The binder covers a largely helical surface of an archaeal HTH MarR-type domain-containing protein, where hydrophobic side chains lie beside a row of aspartates. It is a 74-residue minibinder that meets this surface with its first two helices.

Target sequence: MGESLQEFFVNVKSAKILVNLSNPSTDNYASEISSNVGCTYSHTVRILHKFDDRGLVETNKEGRKKMIELTEDGRDIAQDLGDLIHSLQQAEN

Starting binder: MSEESAERVLRSLAKFVRRARRRARRRGEGSEKGSKILSFVLEIAESVAKRIASKSGGASSLIREVERLIREAA

Co-folded model of the target and the binder:
């Protein structure tokens, strides 16, 4: 009875996390990502694990923090997903 | 959500899927990395299409076209 795939990907925050990682001026730690998109830390980590499983991100441990970086494929998808999100925002306006 | 807005999102969704399929094909048949990435895109596309279908009251030809595109890419 966990989160369904539909809820995971229809959730704007999941899409925002991926797009946020493509911004070179943002911090790439899970705690900063969760703060930027307004999501709980545990929910953010769960989403990032899904991205990692799909080859969209890599996680690197830096001391006690996890650094998150987009792969080349992750960057491609984040750009396409940004276009889709923009279309959704236009649909609401 | 208006019908015009739903159609715009569905067209963007179709483009999203077509681009992902093109990228997977360039990596070659049998590429596990390409397959995982395409699967991720198809999961997003299906959930978005399903949500639009429930909000628009169901069947339009564009929703069916997007669902066919997802099935053929899988």

All structures and outcomes here are computed predictions, with no experimental measurements behind them. Every replacement is made in the binder, on the best design so far.

How does binding shift with threonine in place of Arg8, a first-helix residue that only grazes the target's Ser87? It is not predicted to shift, and the starting design stays. Threonine finds no lasting contact, and the arginine probably has little to lose.

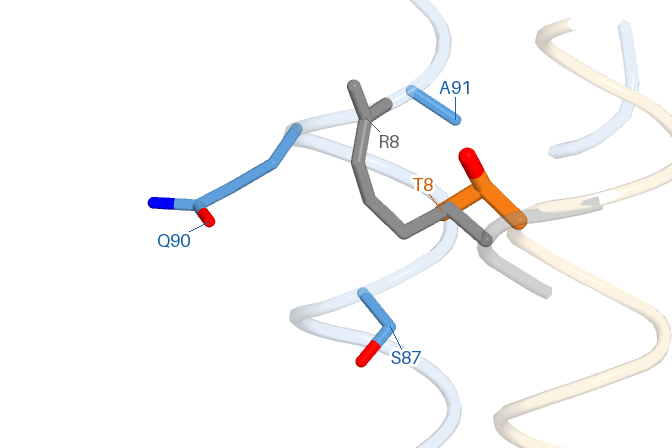
Threonine (new, orange) in place of Arg8 (old, gray), with target residues Ser87, Gln90 and Ala91 in blue. These views use one predicted model apiece and draw its polar contacts as dashes; the text follows the consensus of the predictions, so the two can differ.

Would alanine in place of Val9, tyrosine in place of Arg19 and serine in place of Val48 be expected to raise or lower binding? Val9 rests against the target's Leu88, Arg19 forms salt bridges with its Asp80 and Asp83, and Val48, in the second helix, has no steady partner. Lower it, the prediction says, so all three are dropped. The new residues only skim the target, suggesting a cost from lost hydrophobic contact, lost charge pairing or both.

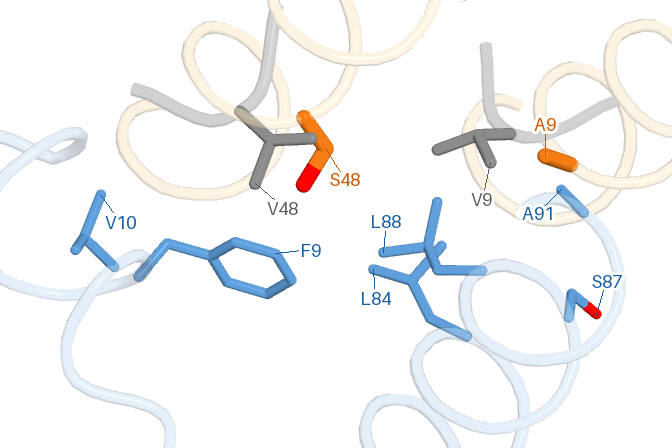
Alanine and serine in place of Val9 and Val48, with target Phe9, Leu84, Ser87 and Leu88.

If serine goes in place of Arg8, at the fringe near the target's Ser87, is the complex more or less stable? About equally stable, as modelled, and arginine stays. Serine brushes the same residue, again suggesting that this position contributes little.

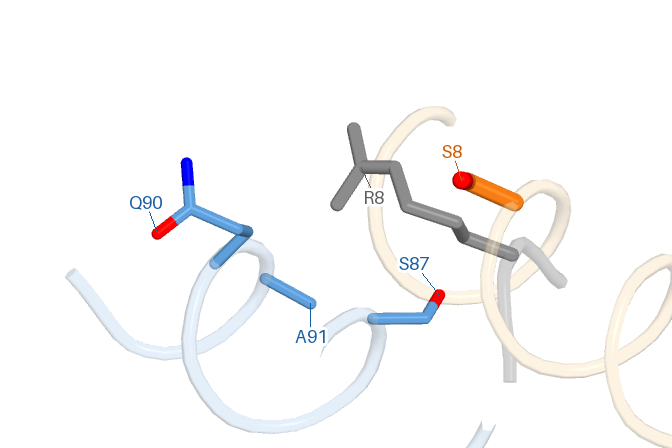
Serine in place of Arg8, with target Ser87, Gln90 and Ala91.

Does a design with valine in place of Ser5 and isoleucine in place of Arg23 outperform the best design so far? In the first helix, Ser5 hydrogen-bonds to the backbone of the target's Ala91, and Arg23 pairs with its Asp76 and Asp80. No, their predicted binding is alike, and neither replacement is kept. Valine still meets the target's Ala91, and isoleucine lies against its Asp73 and Ile77. That contact, and a new salt bridge from binder Lys15 to target Asp83, may offset the lost pairings.

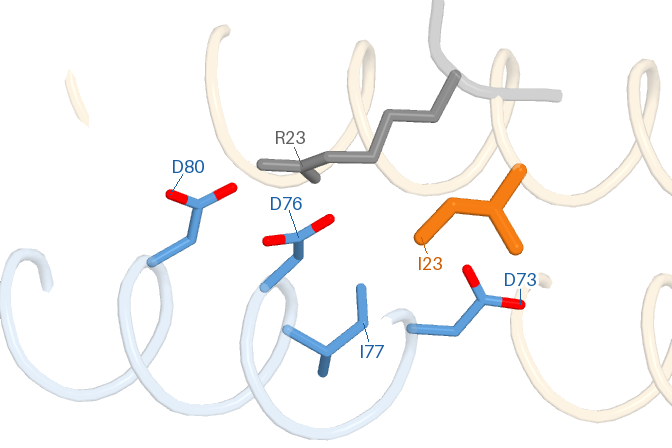
Isoleucine in place of Arg23, with target Asp73, Asp76, Ile77 and Asp80.

How is binding affected by glutamate in place of Arg23, leucine in place of Arg27 and aspartate in place of Phe40? The arginines pair with the target's Asp73, Asp76 and Asp80, while Phe40, in the second helix, nestles among its Phe51, Arg54, Leu56 and Ile77. Negatively, by prediction, so the starting design stands. Glutamate brings negative charge near the aspartates, leucine hardly reaches them, and the new aspartate trades hydrophobic contacts for a salt bridge to the target's Arg54. Any of these could contribute.

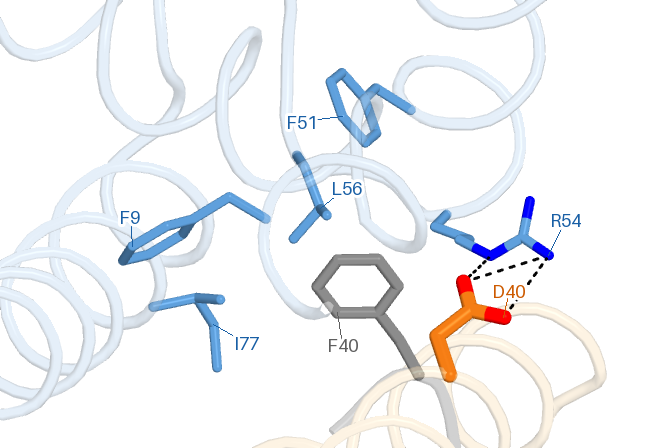
Aspartate in place of Phe40, with target Phe51, Arg54, Leu56 and Ile77.

How does binding shift with tyrosine in place of Arg51, a second-helix residue with no steady hold on the target? Predicted binding shifts sharply upward, and this becomes the best design so far. Tyrosine lies against the target's Leu5 and Phe8 and hydrogen-bonds to its Glu92. This lone replacement earns the credit, probably because a ring tipped with a hydroxyl suits a hydrophobic patch edged by an acid.

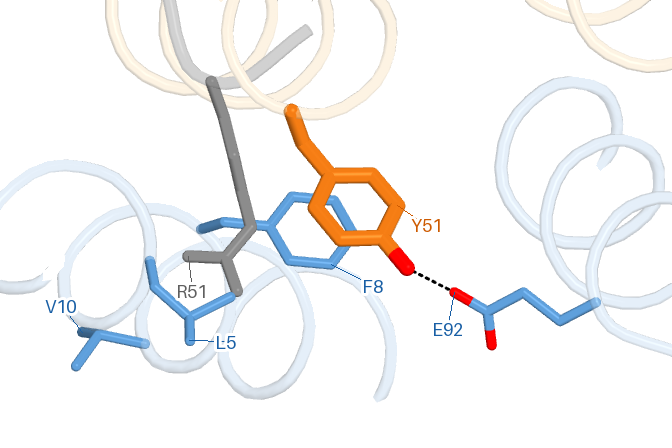
Tyrosine in place of Arg51, with target Leu5, Phe8 and Glu92.

Would isoleucine in place of Leu13, arginine in place of Lys33 and valine in place of Ile44 raise or lower predicted binding? Leu13 touches the target's Leu84; in the second helix, Lys33 pairs with its Asp73 and Ile44 meets its Asn11 and Leu81. They are expected to raise it, and all three carry forward. Isoleucine keeps the old contact, while valine touches only lightly. Arginine retains the salt bridge and adds a hydrogen bond to the backbone of the target's Gly55, a plausible source of the gain, though it is not tested alone.

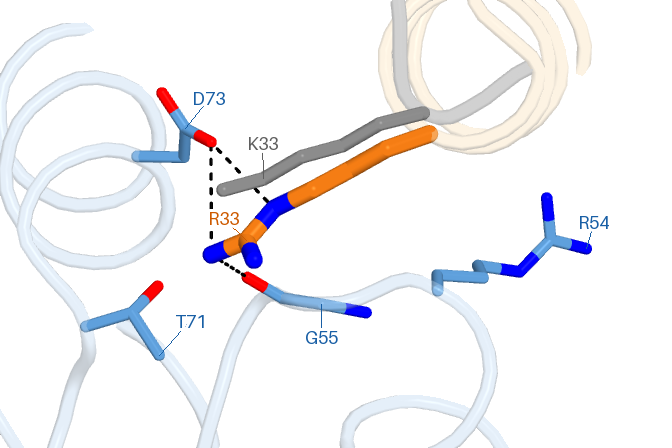
Arginine in place of Lys33, with target Arg54, Gly55 and Asp73.

With alanine in place of Ser5, isoleucine in place of Val9 and glutamine in place of Arg23, is the complex more or less stable? Ser5 meets the target's Ala91, Val9 its Ser87 and Leu88, and Arg23 its Asp76 and Asp80. Less stable, as computed, and none is kept. Alanine and isoleucine preserve their contacts, while glutamine loses the salt bridges. Since an earlier design loses those without harm, the contacts leave this result unexplained.

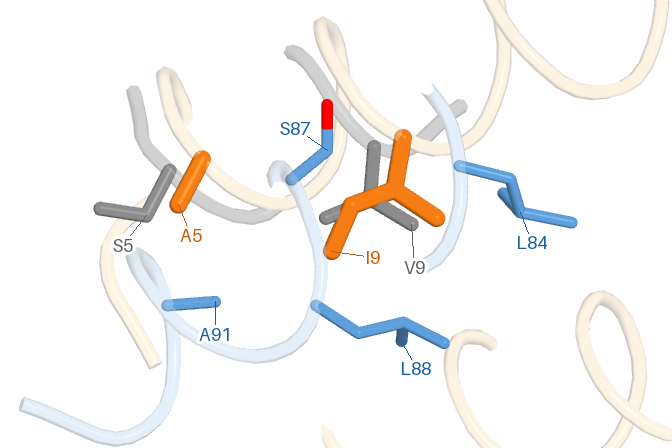
Isoleucine and alanine in place of Val9 and Ser5, with target Ser87, Leu88 and Ala91.

Does histidine in place of Arg23, the partner of the target's Asp76 and Asp80, outperform the best design so far? No, the two are predicted to bind alike, and arginine remains. Histidine leans on the target's Asp73 and hydrogen-bonds to it, which may make up for the salt bridges.

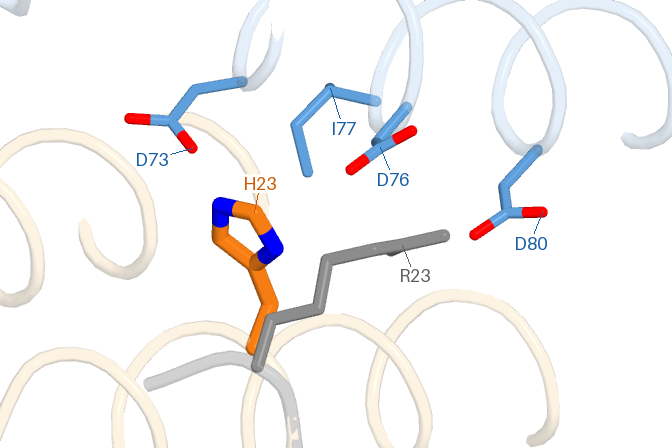
Histidine in place of Arg23, with target Asp73, Asp76 and Asp80.

How is binding affected by tyrosine in place of Arg23, isoleucine in place of Arg33 and glycine in place of Ser47? Both arginines pair with target aspartates, Arg33 also bonds to the target's Gly55, and Ser47 touches its Phe8 and hydrogen-bonds to its Asn11. Very negatively, in the prediction, and the design is set aside. Tyrosine and isoleucine still touch the target and glycine scarcely does, but the polar bonds at all three positions vanish, which probably matters. Glycine may also loosen the second helix.

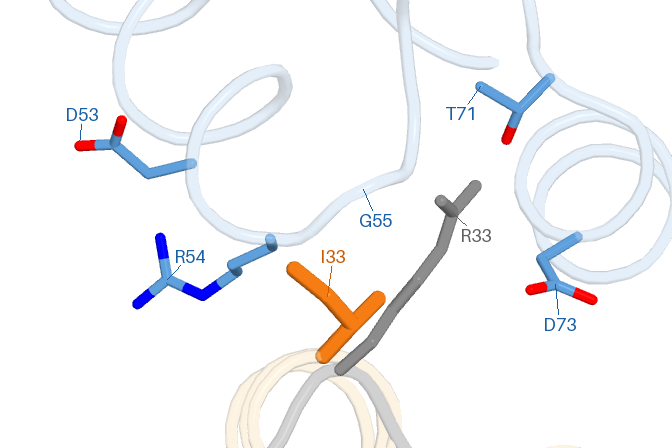
Isoleucine in place of Arg33, with target Arg54, Gly55 and Asp73.

How does binding shift with methionine in place of Ser5 and leucine in place of Val48? Ser5 sits against the target's Ala91, and Val48 now against its Phe8 and Leu88. Modelled binding shifts downward, so neither is adopted. Methionine keeps the same partner, while leucine exchanges the target's Leu88 for Leu84, and a backbone hydrogen bond between binder Glu43 and target Asn11 disappears. Extra bulk at either position may disturb the fit.

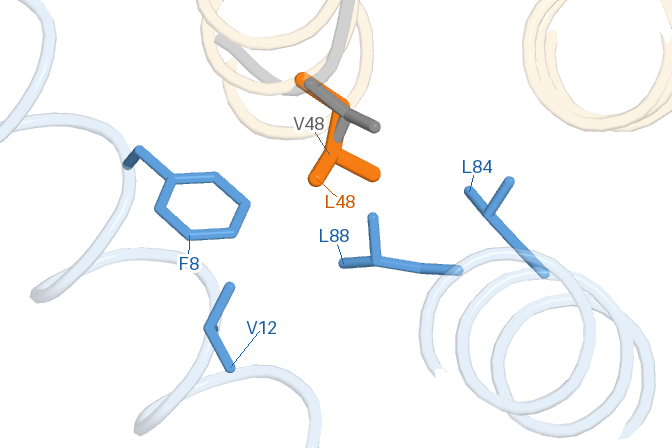
Leucine in place of Val48, with target Phe8, Leu84 and Leu88.

Would methionine in place of Ser5 and phenylalanine in place of Tyr51 be expected to raise or lower binding? Ser5 adjoins the target's Ala91, while Tyr51 spans its Leu5, Phe8 and Leu88 and bonds to its Glu92. Lower it, by computation, and both are discarded. Lacking the hydroxyl, phenylalanine loses the hydrogen bond and retains only the target's Phe8. That is a likely cause, although methionine, still beside the target's Ala91, may share the blame.

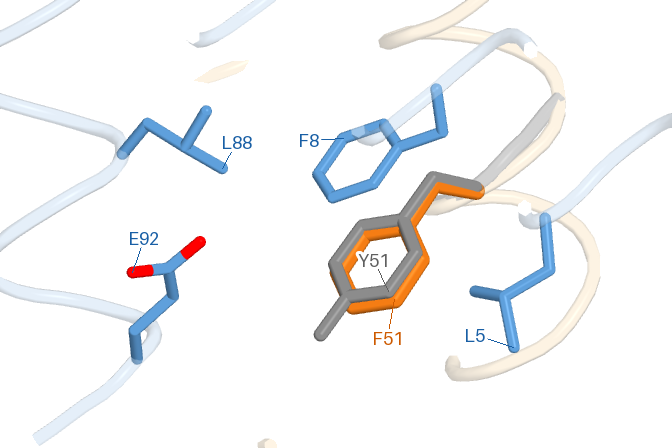
Phenylalanine in place of Tyr51, with target Leu5, Phe8, Leu88 and Glu92.

If asparagine goes in place of Ser12 and leucine in place of Phe16, is the complex more or less stable? In the first helix, Ser12 touches the target's Leu84 and bonds to its Ser87, and Phe16 covers its Ile77, Asp80, Leu81 and Leu84. More stable, as predicted, and both carry forward. Asparagine keeps serine's contacts and adds a hydrogen bond to the backbone of the target's Asp83, which also gains a salt bridge from binder Lys15. Leucine covers just the target's Asp80 and Leu81. The added polar bonds may explain the gain, but the two replacements cannot be separated.

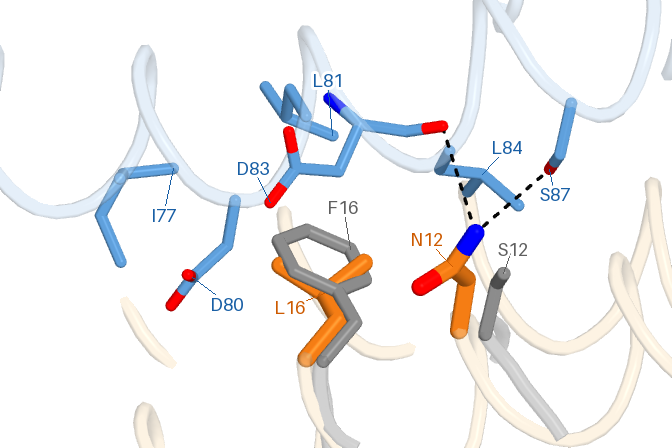
Leucine and asparagine in place of Phe16 and Ser12, with target Asp80, Leu81, Asp83 and Ser87.

Does a design with aspartate in place of Val9 and alanine in place of Arg33 outperform the best design so far? Val9 rests on the target's Ser87, and Arg33 holds its Gly55 and Asp73. No, it falls far short in predicted binding and is dropped. Aspartate hydrogen-bonds to the target's Ser87, and alanine merely brushes its Arg54. Losing arginine's bonds probably hurts, as may putting a charge near the target's leucines.

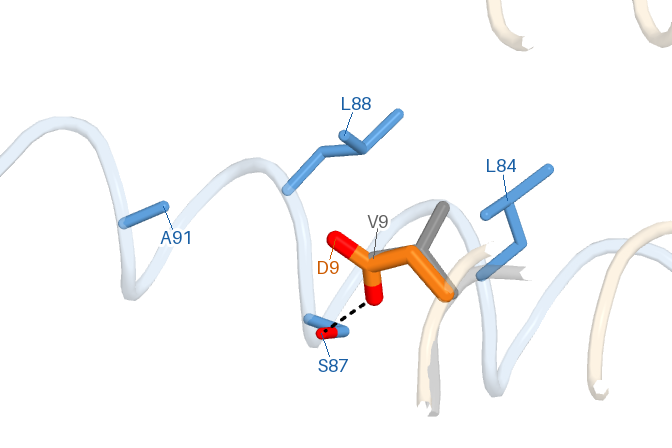
Aspartate in place of Val9, with target Leu84, Ser87 and Leu88.

How is binding affected by methionine in place of Ser5, beside the target's Ala91, and tyrosine in place of Ile37, tucked against its Leu56, Asp73 and Ile77? The computed effect is strongly negative, and neither stays. Methionine's partner is unchanged, but tyrosine loses the target's Leu56, and binder Arg33 and Lys36 lose hydrogen bonds to target Gly55 and Arg54. The larger ring may push this stretch away, though methionine's part is unknown.

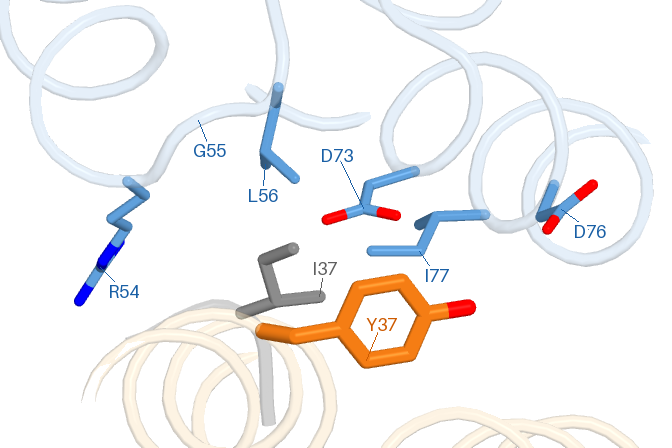
Tyrosine in place of Ile37, with target Gly55, Leu56, Asp73 and Ile77.

How does binding shift with threonine in place of Met1, valine in place of Arg8 and isoleucine in place of Phe40? Met1, at the binder's tip, meets the target's Ala91, Arg8 grazes its Ser87, and Phe40 sits among its Ser14, Phe51, Arg54, Leu56 and Leu81. Predicted binding shifts steeply downward, and none is kept. Threonine loses contact and valine stays peripheral. Isoleucine gains the target's Lys50 but misses its Ser14 and Leu81, while binder Tyr51 lets go of target Glu92. A poorly filled pocket at position 40 is a plausible cause, though not an isolated one.

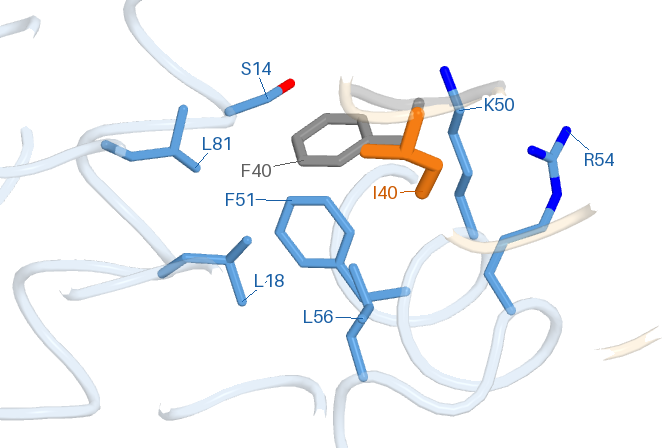
Isoleucine in place of Phe40, with target Ser14, Lys50, Phe51, Leu56 and Leu81.

The best design overall carries Asn12, Ile13, Leu16, Arg33, Val44 and Tyr51, and is predicted to bind far better than the start, through a confidently modelled interface.

Final binder: MSEESAERVLRNIAKLVRRARRRARRRGEGSERGSKILSFVLEVAESVAKYIASKSGGASSLIREVERLIREAA

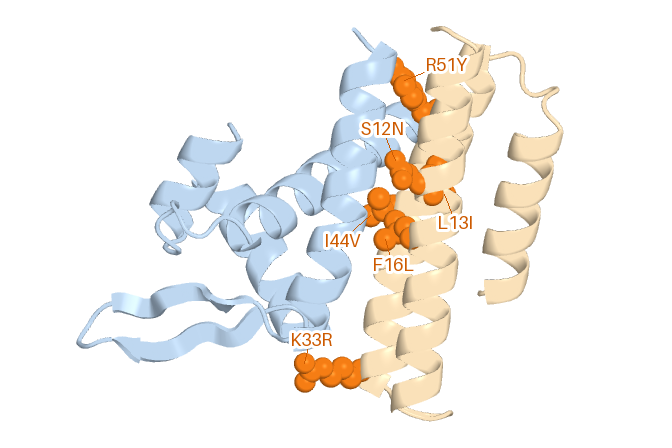
The final complex, with the target pale blue, the binder pale orange and side chains that differ from the start as orange spheres.

The predictions most clearly favor tyrosine at binder position 51, with its ring on the target's Leu5 and Phe8 and its hydroxyl at the target's Glu92. Evidence from grouped replacements points to phenylalanine at binder position 40, compact hydrophobic residues at 9, 13, 16, 37 and 48, and hydrogen-bonding side chains at 12 and 47. It also favors arginine at 19 and 33, facing the target's aspartates. Binder position 8 tolerates small polar residues, and 23 accepts histidine or isoleucine.

The predictions disfavor designs that put acids near the target's aspartates or hydrophobic patches, strip the polar bonds from binder position 33, remove the ring at 40, or add bulk at 37 or 48. Methionine at position 5 appears only in designs predicted to bind less well, although it is never tested alone.